Interviewer: The target is a bacterial 1,4-alpha-glucan branching enzyme: MAEGKTTVDHDAIRKWVESRGGSPSRVKGTGGKSDAGLLRVDFGPAEEGLEKISWTEFFETFERNKLAFLYQDEDDSRFNKLIRRDGK

The starting nanobody, numbered sequentially along its chain, is: QLQLVESGGGLVQAGGSLRLSCTASGSAYDMGWFRQGPGKEREFVASIEYINGRTYYVDSVKGRFTISRDNAKNTLYLQMNSLKSEDTAVYYCAATGGIYSNVFDHWGKGTRVTVSS

Co-folded model of the target and the binder:
């Protein structure tokens, strides 16, 4: 069953991503010292335009931008998106 | 600035069909539909990726709803068939604002769909 779920729970996000072979990333050229940039998750051979970051960096930016993680809890789904917690 | 305007909502009998439209006033990339039913949180319905056209659906609408996009008209569609009372909601169009963005940052004001029994 491919239900769309939303969470702000860091451990839930990490587990979902890592169980599918994914890692936290950013879009190259979008980060700085105080912000990891445009957050992404990378599941495969290095995608052009992405670079790996730590979960610490990911979640610092995730919290700073008040994001929530939209995903499908189906066995092989890699669908994910970010949305703002305040609906903006 | 990107603006999204939904249309096509209305009152329809269970088993009926509606087609929602969302016209974008600028560059929209990944796009999707969300809905908020009475007393519920906003939930994901369907999305379409800009680069590859891949579509995703929440399981409760698979086989009944079809998301599509007309790039020439800068318009997103949701064809809703076999409507059920639980599909009653305000439907919102959403988009990412950059080709590489994974954040739905742009939202319409919504269009109301009421499914009566």
């Amino acid at each position: 069953m491919a239900e769309g779920k939303t969470t702000v729970d860091h451990d839930a996000i990490r587990k979902w991503v890592e169980s599918r072979g994914g890692s936290p990333s950013r879009v190259k050229g979008t980060g700085g010292k105080s912000d990891a940039g445009l957050l992404r998750v990378d599941f495969g051979p290095a995608e052009e335009g992405l670079e790996k970051i730590s979960w610490t960096e990911f979640f610092e930016t995730f919290e700073r931008n008040k994001l929530a993680f939209l995903y499908q809890d189906e066995d092989d789904s890699r669908f994910n998106k970010l949305i703002r917690r305040d609906g903006k | 600035q990107l603006q999204l305007v939904e249309s096509g909502g209305g009152l329809v009998q269970a088993g009926g069909s509606l087609r929602l439209s969302c016209t974008a006033s600028g560059s929209a990339y990944d796009m999707g539909w969300f809905r908020q039913g009475p007393g519920k949180e906003r939930e994901f319905v369907a999305s379409i990726e800009y680069i590859n056209g891949r579509t995703y659906y929440v399981d409760s609408v698979k086989g009944r709803f079809t998301i599509s996009r007309d790039n020439a008209k800068n318009t997103l569609y949701l064809q809703m068939n076999s409507l059920k009372s639980e599909d009653t909601a305000v439907y919102y169009c959403a988009a990412t604002g950059g080709i590489y963005s994974n954040v739905f940052d742009h939202w319409g004001k919504g269009t109301r769909v009421t499914v009566s029994s």

Every structure and outcome here comes from computation, not from measurement.

What happens when the binder takes S to Q at position 47 and T to D at position 96?

Designer: S47 only grazes target F79, and T96 grazes target K81. The mutant comes out behind the start in the prediction, with no reliable placement on the target. Added bulk or charge may fit poorly, but the swaps cannot be judged separately.

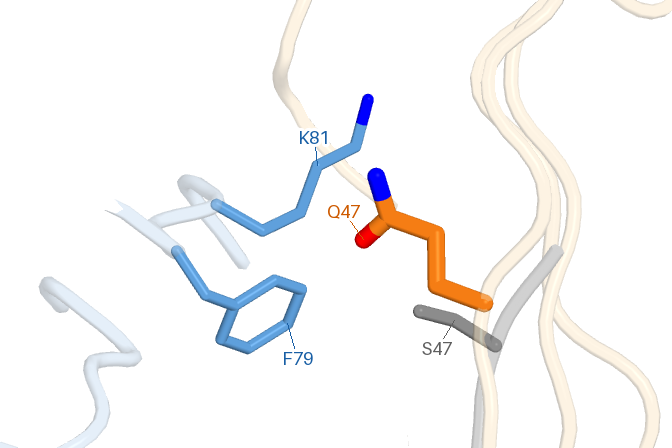
S to Q at position 47, with the old side chain gray, the new one orange, and target F79 and K81 blue. Throughout, dashed lines are the polar contacts of just the one model drawn; only those that persist from model to model count as bonds in the text.

Interviewer: What about Y to R at position 56, with T to I at position 96?

Designer: Y56 rests against target F79, while T96 brushes target K81. The pair is predicted to be harmful, and its docking is uncertain. Losing an aromatic partner for the target's phenylalanine is one possible cause.

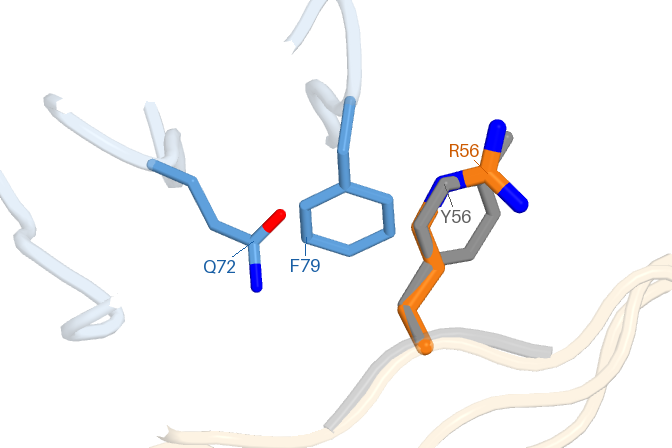
Y to R at position 56, overlaid on the earlier pose beside target Q72 and F79.

Interviewer: And S to Y at position 47, with D to W at position 105?

Designer: S47 sits at the edge of target F79, and D105 forms a salt bridge with target R84. This mutant falls behind in the prediction and has no dependable pose. Tryptophan cannot keep the charge pair, and two large rings may be hard to accommodate.

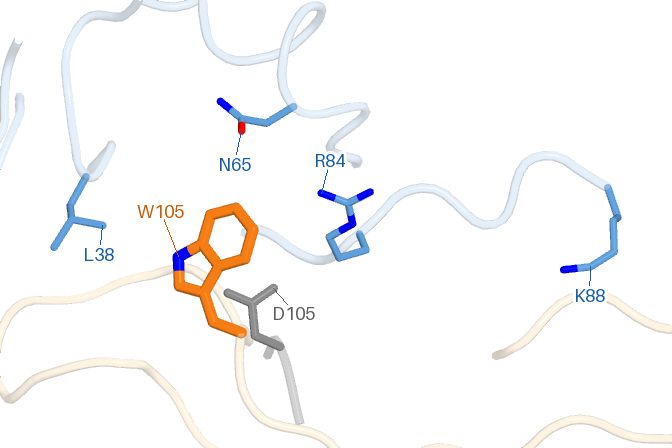
D to W at position 105, with target L38, N65, R84 and K88.

Interviewer: How do N to E at position 102 and V to L at position 103 fare?

Designer: N102 lies against target R40 and K81, hydrogen-bonds to N80 and K81, and pairs backbones with L82. V103 touches target L67 and L82. Together the swaps are predicted to be harmful, leaving the binder's position unclear. Glutamate may disrupt the asparagine's bonds despite the positive charges nearby, though neither swap is isolated.

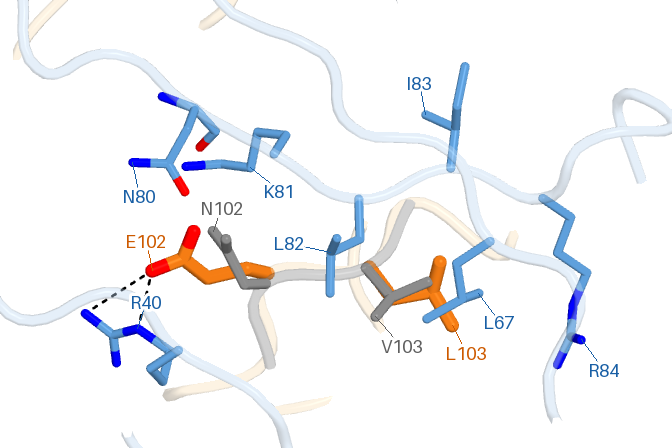
N to E at position 102 and V to L at position 103, with target R40, L67 and N80 through R84.

Interviewer: What does N to L at position 102 do alone?

Designer: It replaces the amide beside target N80 and K81, and the mutant comes out behind in the prediction. No trustworthy pose emerges. Leucine is similar in size, but its side chain cannot hydrogen-bond, which suggests polarity matters here.

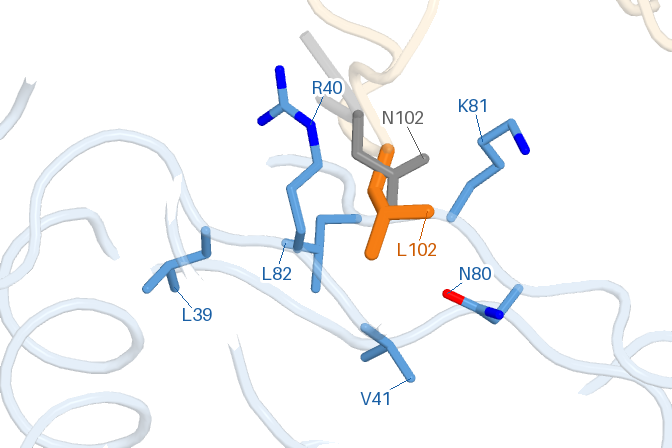
N to L at position 102, among target R40, N80, K81 and L82.

Interviewer: Suppose the swaps are S to G at position 47 and D to A at position 105?

Designer: S47 has its light contact with target F79, and D105 its salt bridge to target R84. Trimming both is predicted to be harmful, and the arrangement is unresolved. The missing charge or a looser backbone could be responsible.

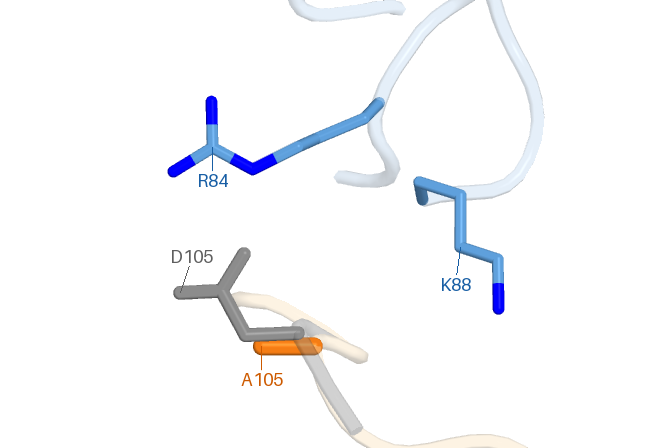
D to A at position 105, near target R84 and K88.

Interviewer: And N to W at position 102?

Designer: N102 is tucked against target R40, N80 and K81. With tryptophan, the design comes out behind in the prediction, so the start remains the best design so far. There is no reliable complex to inspect, but the ring probably cannot fit where the small amide bonds.

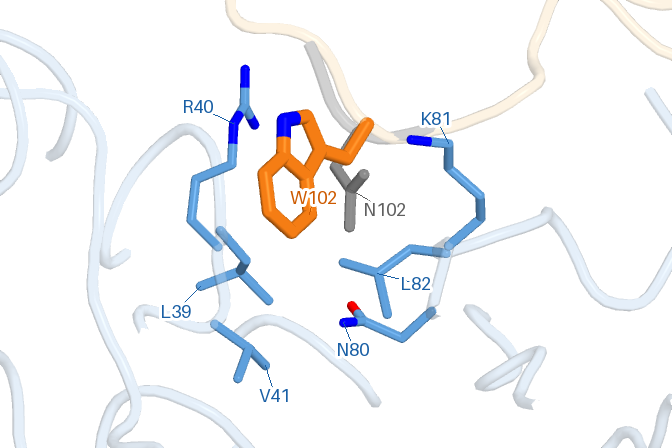
N to W at position 102, with target R40, N80, K81 and L82.

Interviewer: What comes of I to P at position 99 with Y to L at position 100?

Designer: I99 has no consistent target contact, and Y100 leans on target V27. This pair is predicted to be helpful and becomes the best design so far. L100 still touches V27 and adds a backbone hydrogen bond to target R40. P99 makes no steady contact, but it may shape the loop, or the smaller leucine may let the backbone approach.

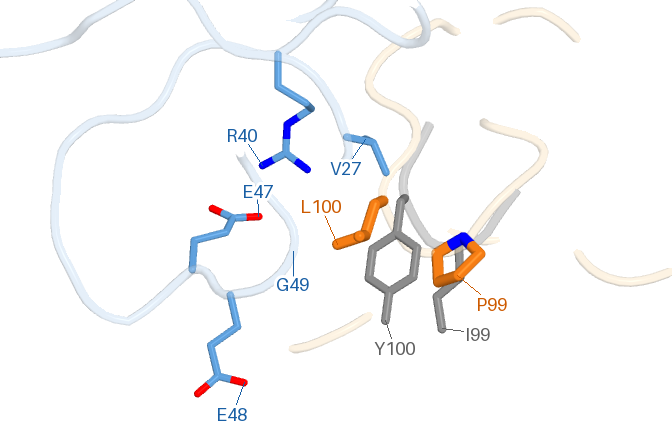
I to P at position 99 and Y to L at position 100, with target V27, R40 and E48.

Interviewer: From there, what about I to S at position 51 and L to K at position 100?

Designer: I51 has no regular partner, while L100 meets target V27 and R40. The mutant comes out ahead in the prediction, and both swaps carry forward. K100 keeps those contacts and adds a hydrogen bond to the backbone of target E48. Lysine's greasy stem and polar tip plausibly suit a valine beside an acidic loop, though S51, still without steady contact, could contribute indirectly.

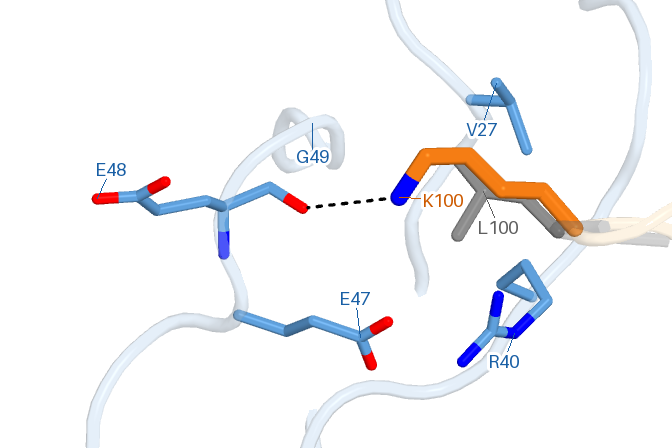
L to K at position 100, beside target V27, R40, E47, E48 and G49.

Interviewer: How about T to G at position 96 and K to Y at position 100?

Designer: T96 skims target K81, and K100 engages target V27, R40 and E48. The prediction puts this mutant far behind, without a settled pose. Tyrosine may forfeit the E48 bond, and glycine may loosen the base of the binding loop.

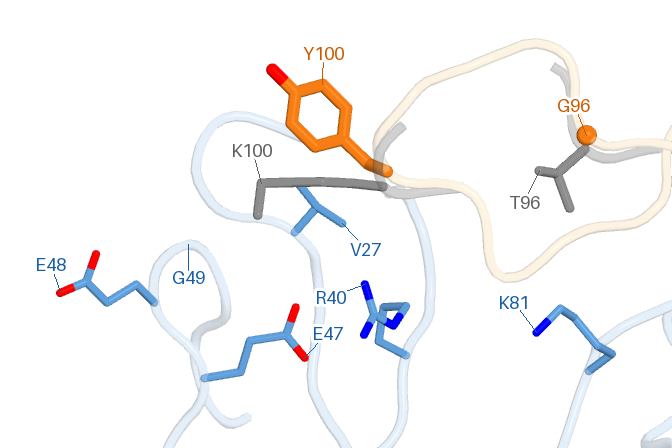
T to G at position 96 and K to Y at position 100, overlaid on the earlier pose with target V27, R40, E48 and K81.

Interviewer: And T to N at position 96, with D to E at position 105?

Designer: T96 lightly touches target K81, and D105 pairs with target R84. These swaps are predicted to be very harmful. Yet N96 still grazes K81 and E105 keeps the salt bridge, so the contacts do not explain the drop.

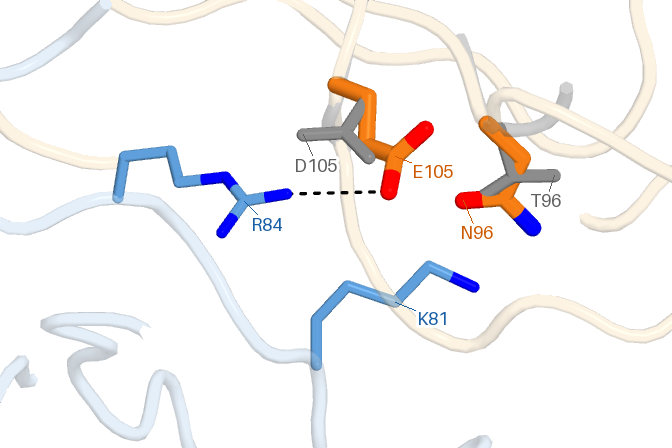
T to N at position 96 and D to E at position 105, with target K81 and R84.

Interviewer: What does V to L at position 103 do by itself?

Designer: In the best design so far, V103 sits against target L82. The swap comes out ahead in the prediction and is kept. L103 reaches both L82 and I83 on the target, so its extra length probably covers that hydrophobic strand better.

Elsewhere, binder F34 gains target I83, while binder D59 touches target M1, bonds to the backbone of A2 and escapes the like charge of E74. Binder N102 loses its hydrogen bond to target K81, and binder D105 its salt bridge to target R84. The earlier setback with L103 and E102 now looks more like glutamate's doing, although the background differs.

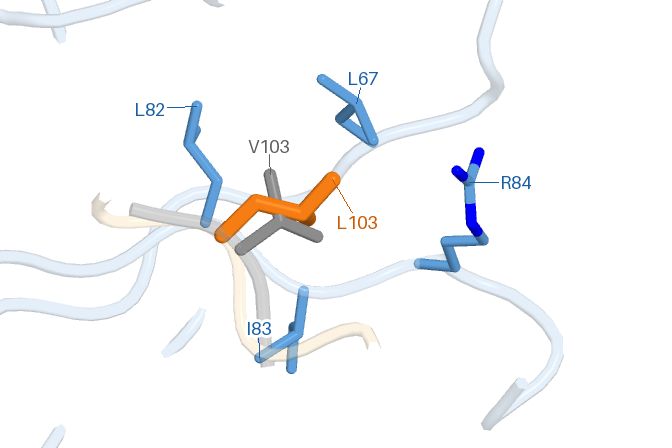
V to L at position 103, with target L67, L82, I83 and R84.

Interviewer: What follows from L to H at position 103 and F to L at position 104?

Designer: L103 covers target L82 and I83. F104 presses on target K81 and I83 and pairs backbones with L82. The combination is predicted to be harmful. L104 retains those contacts, while H103 trades target I83 for L38 and a hydrogen bond to the backbone of L39. Binder F34 also loses target I83, and binder W107 loses target K88. The new polar bond may not repay the lost packing.

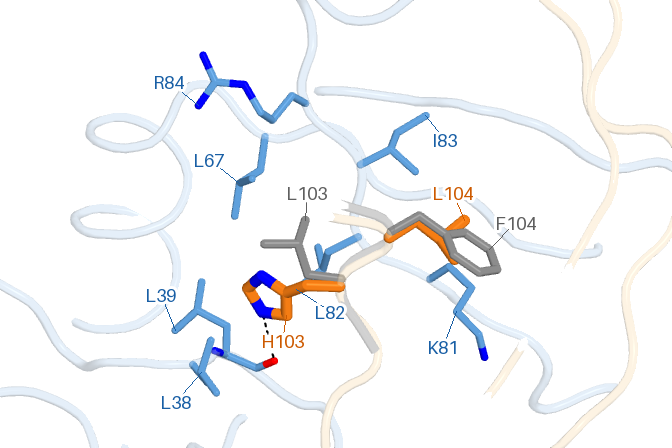
L to H at position 103 and F to L at position 104, with target L38, L39, K81, L82 and I83.

Interviewer: And T to G at position 96, with L to V at position 103?

Designer: T96 now has no persistent target contact, and L103 spans target L82 and I83. This mutant comes out far behind in the prediction, with no convincing placement. Valine undoes a gain but allows a pose in earlier designs, so glycine may be adding damage by unsettling the loop.

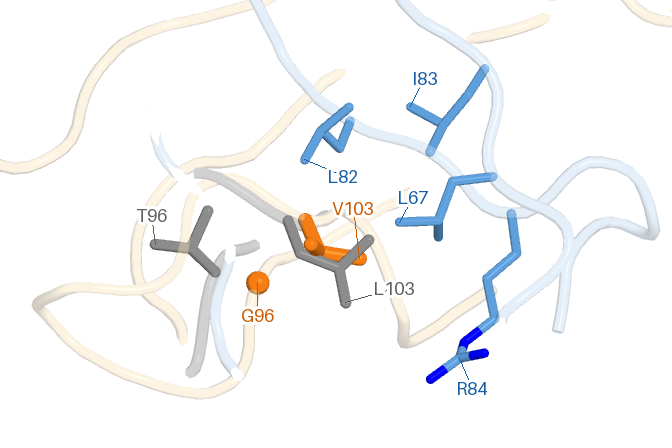
T to G at position 96 and L to V at position 103, with target L67, L82 and I83.

Interviewer: How do L to I at position 103 and F to R at position 104 compare?

Designer: The old residues together cover target K81, L82 and I83. Replacing them this way is predicted to be very harmful, and the docking becomes uncertain. Arginine could be repelled by target K81, while isoleucine's early branching may fit the strand less well.

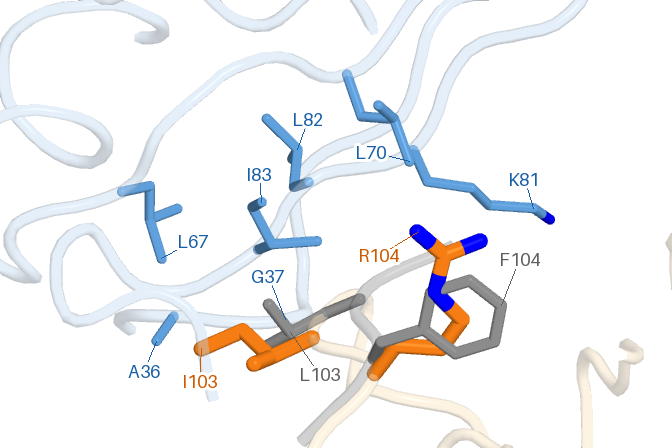
L to I at position 103 and F to R at position 104, with target L70, K81, L82 and I83.

Interviewer: What about Y to Q at position 56 and N to G at position 102?

Designer: Y56 contacts target F79, and N102 contacts target R40, N80, K81 and L82. The mutant lands far behind in the prediction. Q56 touches target Q72 and F79, but G102 keeps only the backbone bond to target L82. Binder D59 also loses its M1 contact and A2 bond on the target, and binder K100 loses target G49. Removing the asparagine's network is a plausible cause, though losing the tyrosine ring may matter too.

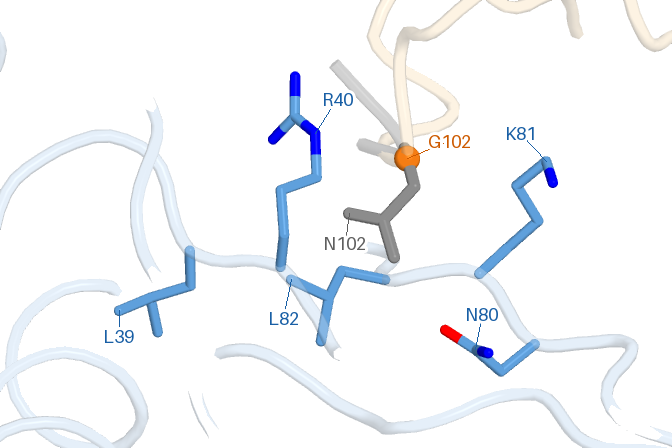
N to G at position 102, with target R40, N80, K81 and L82.

Interviewer: And F to L at position 104 alone?

Designer: F104 lies on target K81 and I83, with its backbone bonded to L82. The swap is predicted to be harmless, coming out about level, so the best design so far keeps phenylalanine. Leucine preserves all three contacts, suggesting the ring is dispensable. Binder F34 and W107 lose target I83 and K88, but gains include binder F44 touching target G4 and binder N102 bonding again to target K81. This points to histidine as the liability in the mutant with H103 and L104.

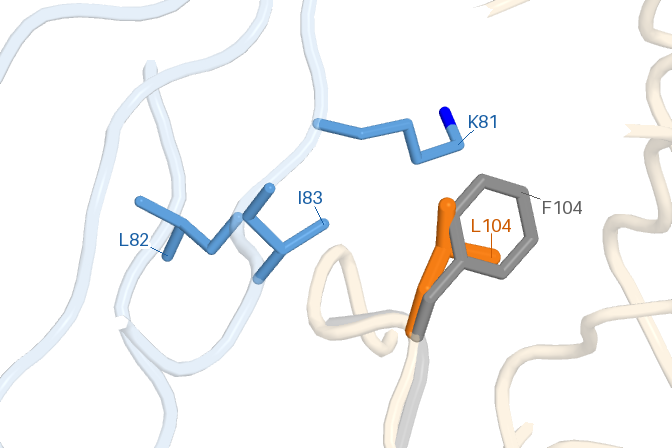
F to L at position 104, against target K81, L82 and I83.

Interviewer: Which design is best overall?

Designer: The one carrying I to S at position 51, I to P at position 99, Y to K at position 100 and V to L at position 103. It comes out far ahead of the start in the prediction, with a confidently modelled interface.

Its sequence is: QLQLVESGGGLVQAGGSLRLSCTASGSAYDMGWFRQGPGKEREFVASIEYSNGRTYYVDSVKGRFTISRDNAKNTLYLQMNSLKSEDTAVYYCAATGGPKSNLFDHWGKGTRVTVSS

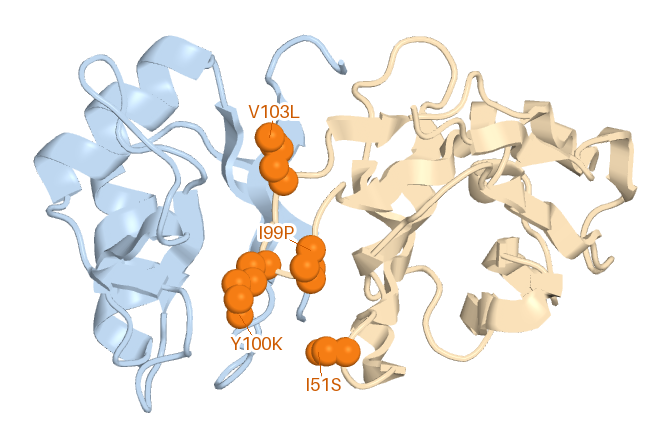
The whole final complex, with the target pale blue, the binder pale orange and side chains that differ from the start as orange spheres.

Interviewer: What does this target want from a binder?

Designer: The predictions favor a loop that pairs its backbone with target L82 through binder positions 102 and 104. They prefer asparagine's small polar amide at 102, leucine at 103 to reach target L82 and I83, and a hydrophobic residue at 104, either phenylalanine or leucine. Lysine at 100 links target V27, R40 and the E48 loop, and is favored in the company of binder P99 and S51, whose separate effects are unknown.

Around that loop, binder F34, F44 and Y56 supply aromatic cover for target L70, F79 and I83, while binder D30 offers a negative charge to target K81.

The predictions argue against leucine or tryptophan at binder position 102 and, less directly, glutamate or glycine there, histidine at 103 and arginine at 104. Keeping binder S47, Y56, T96 and D105 is the cautious choice, since every mutant altering them comes out behind in the prediction, though always with two swaps at once.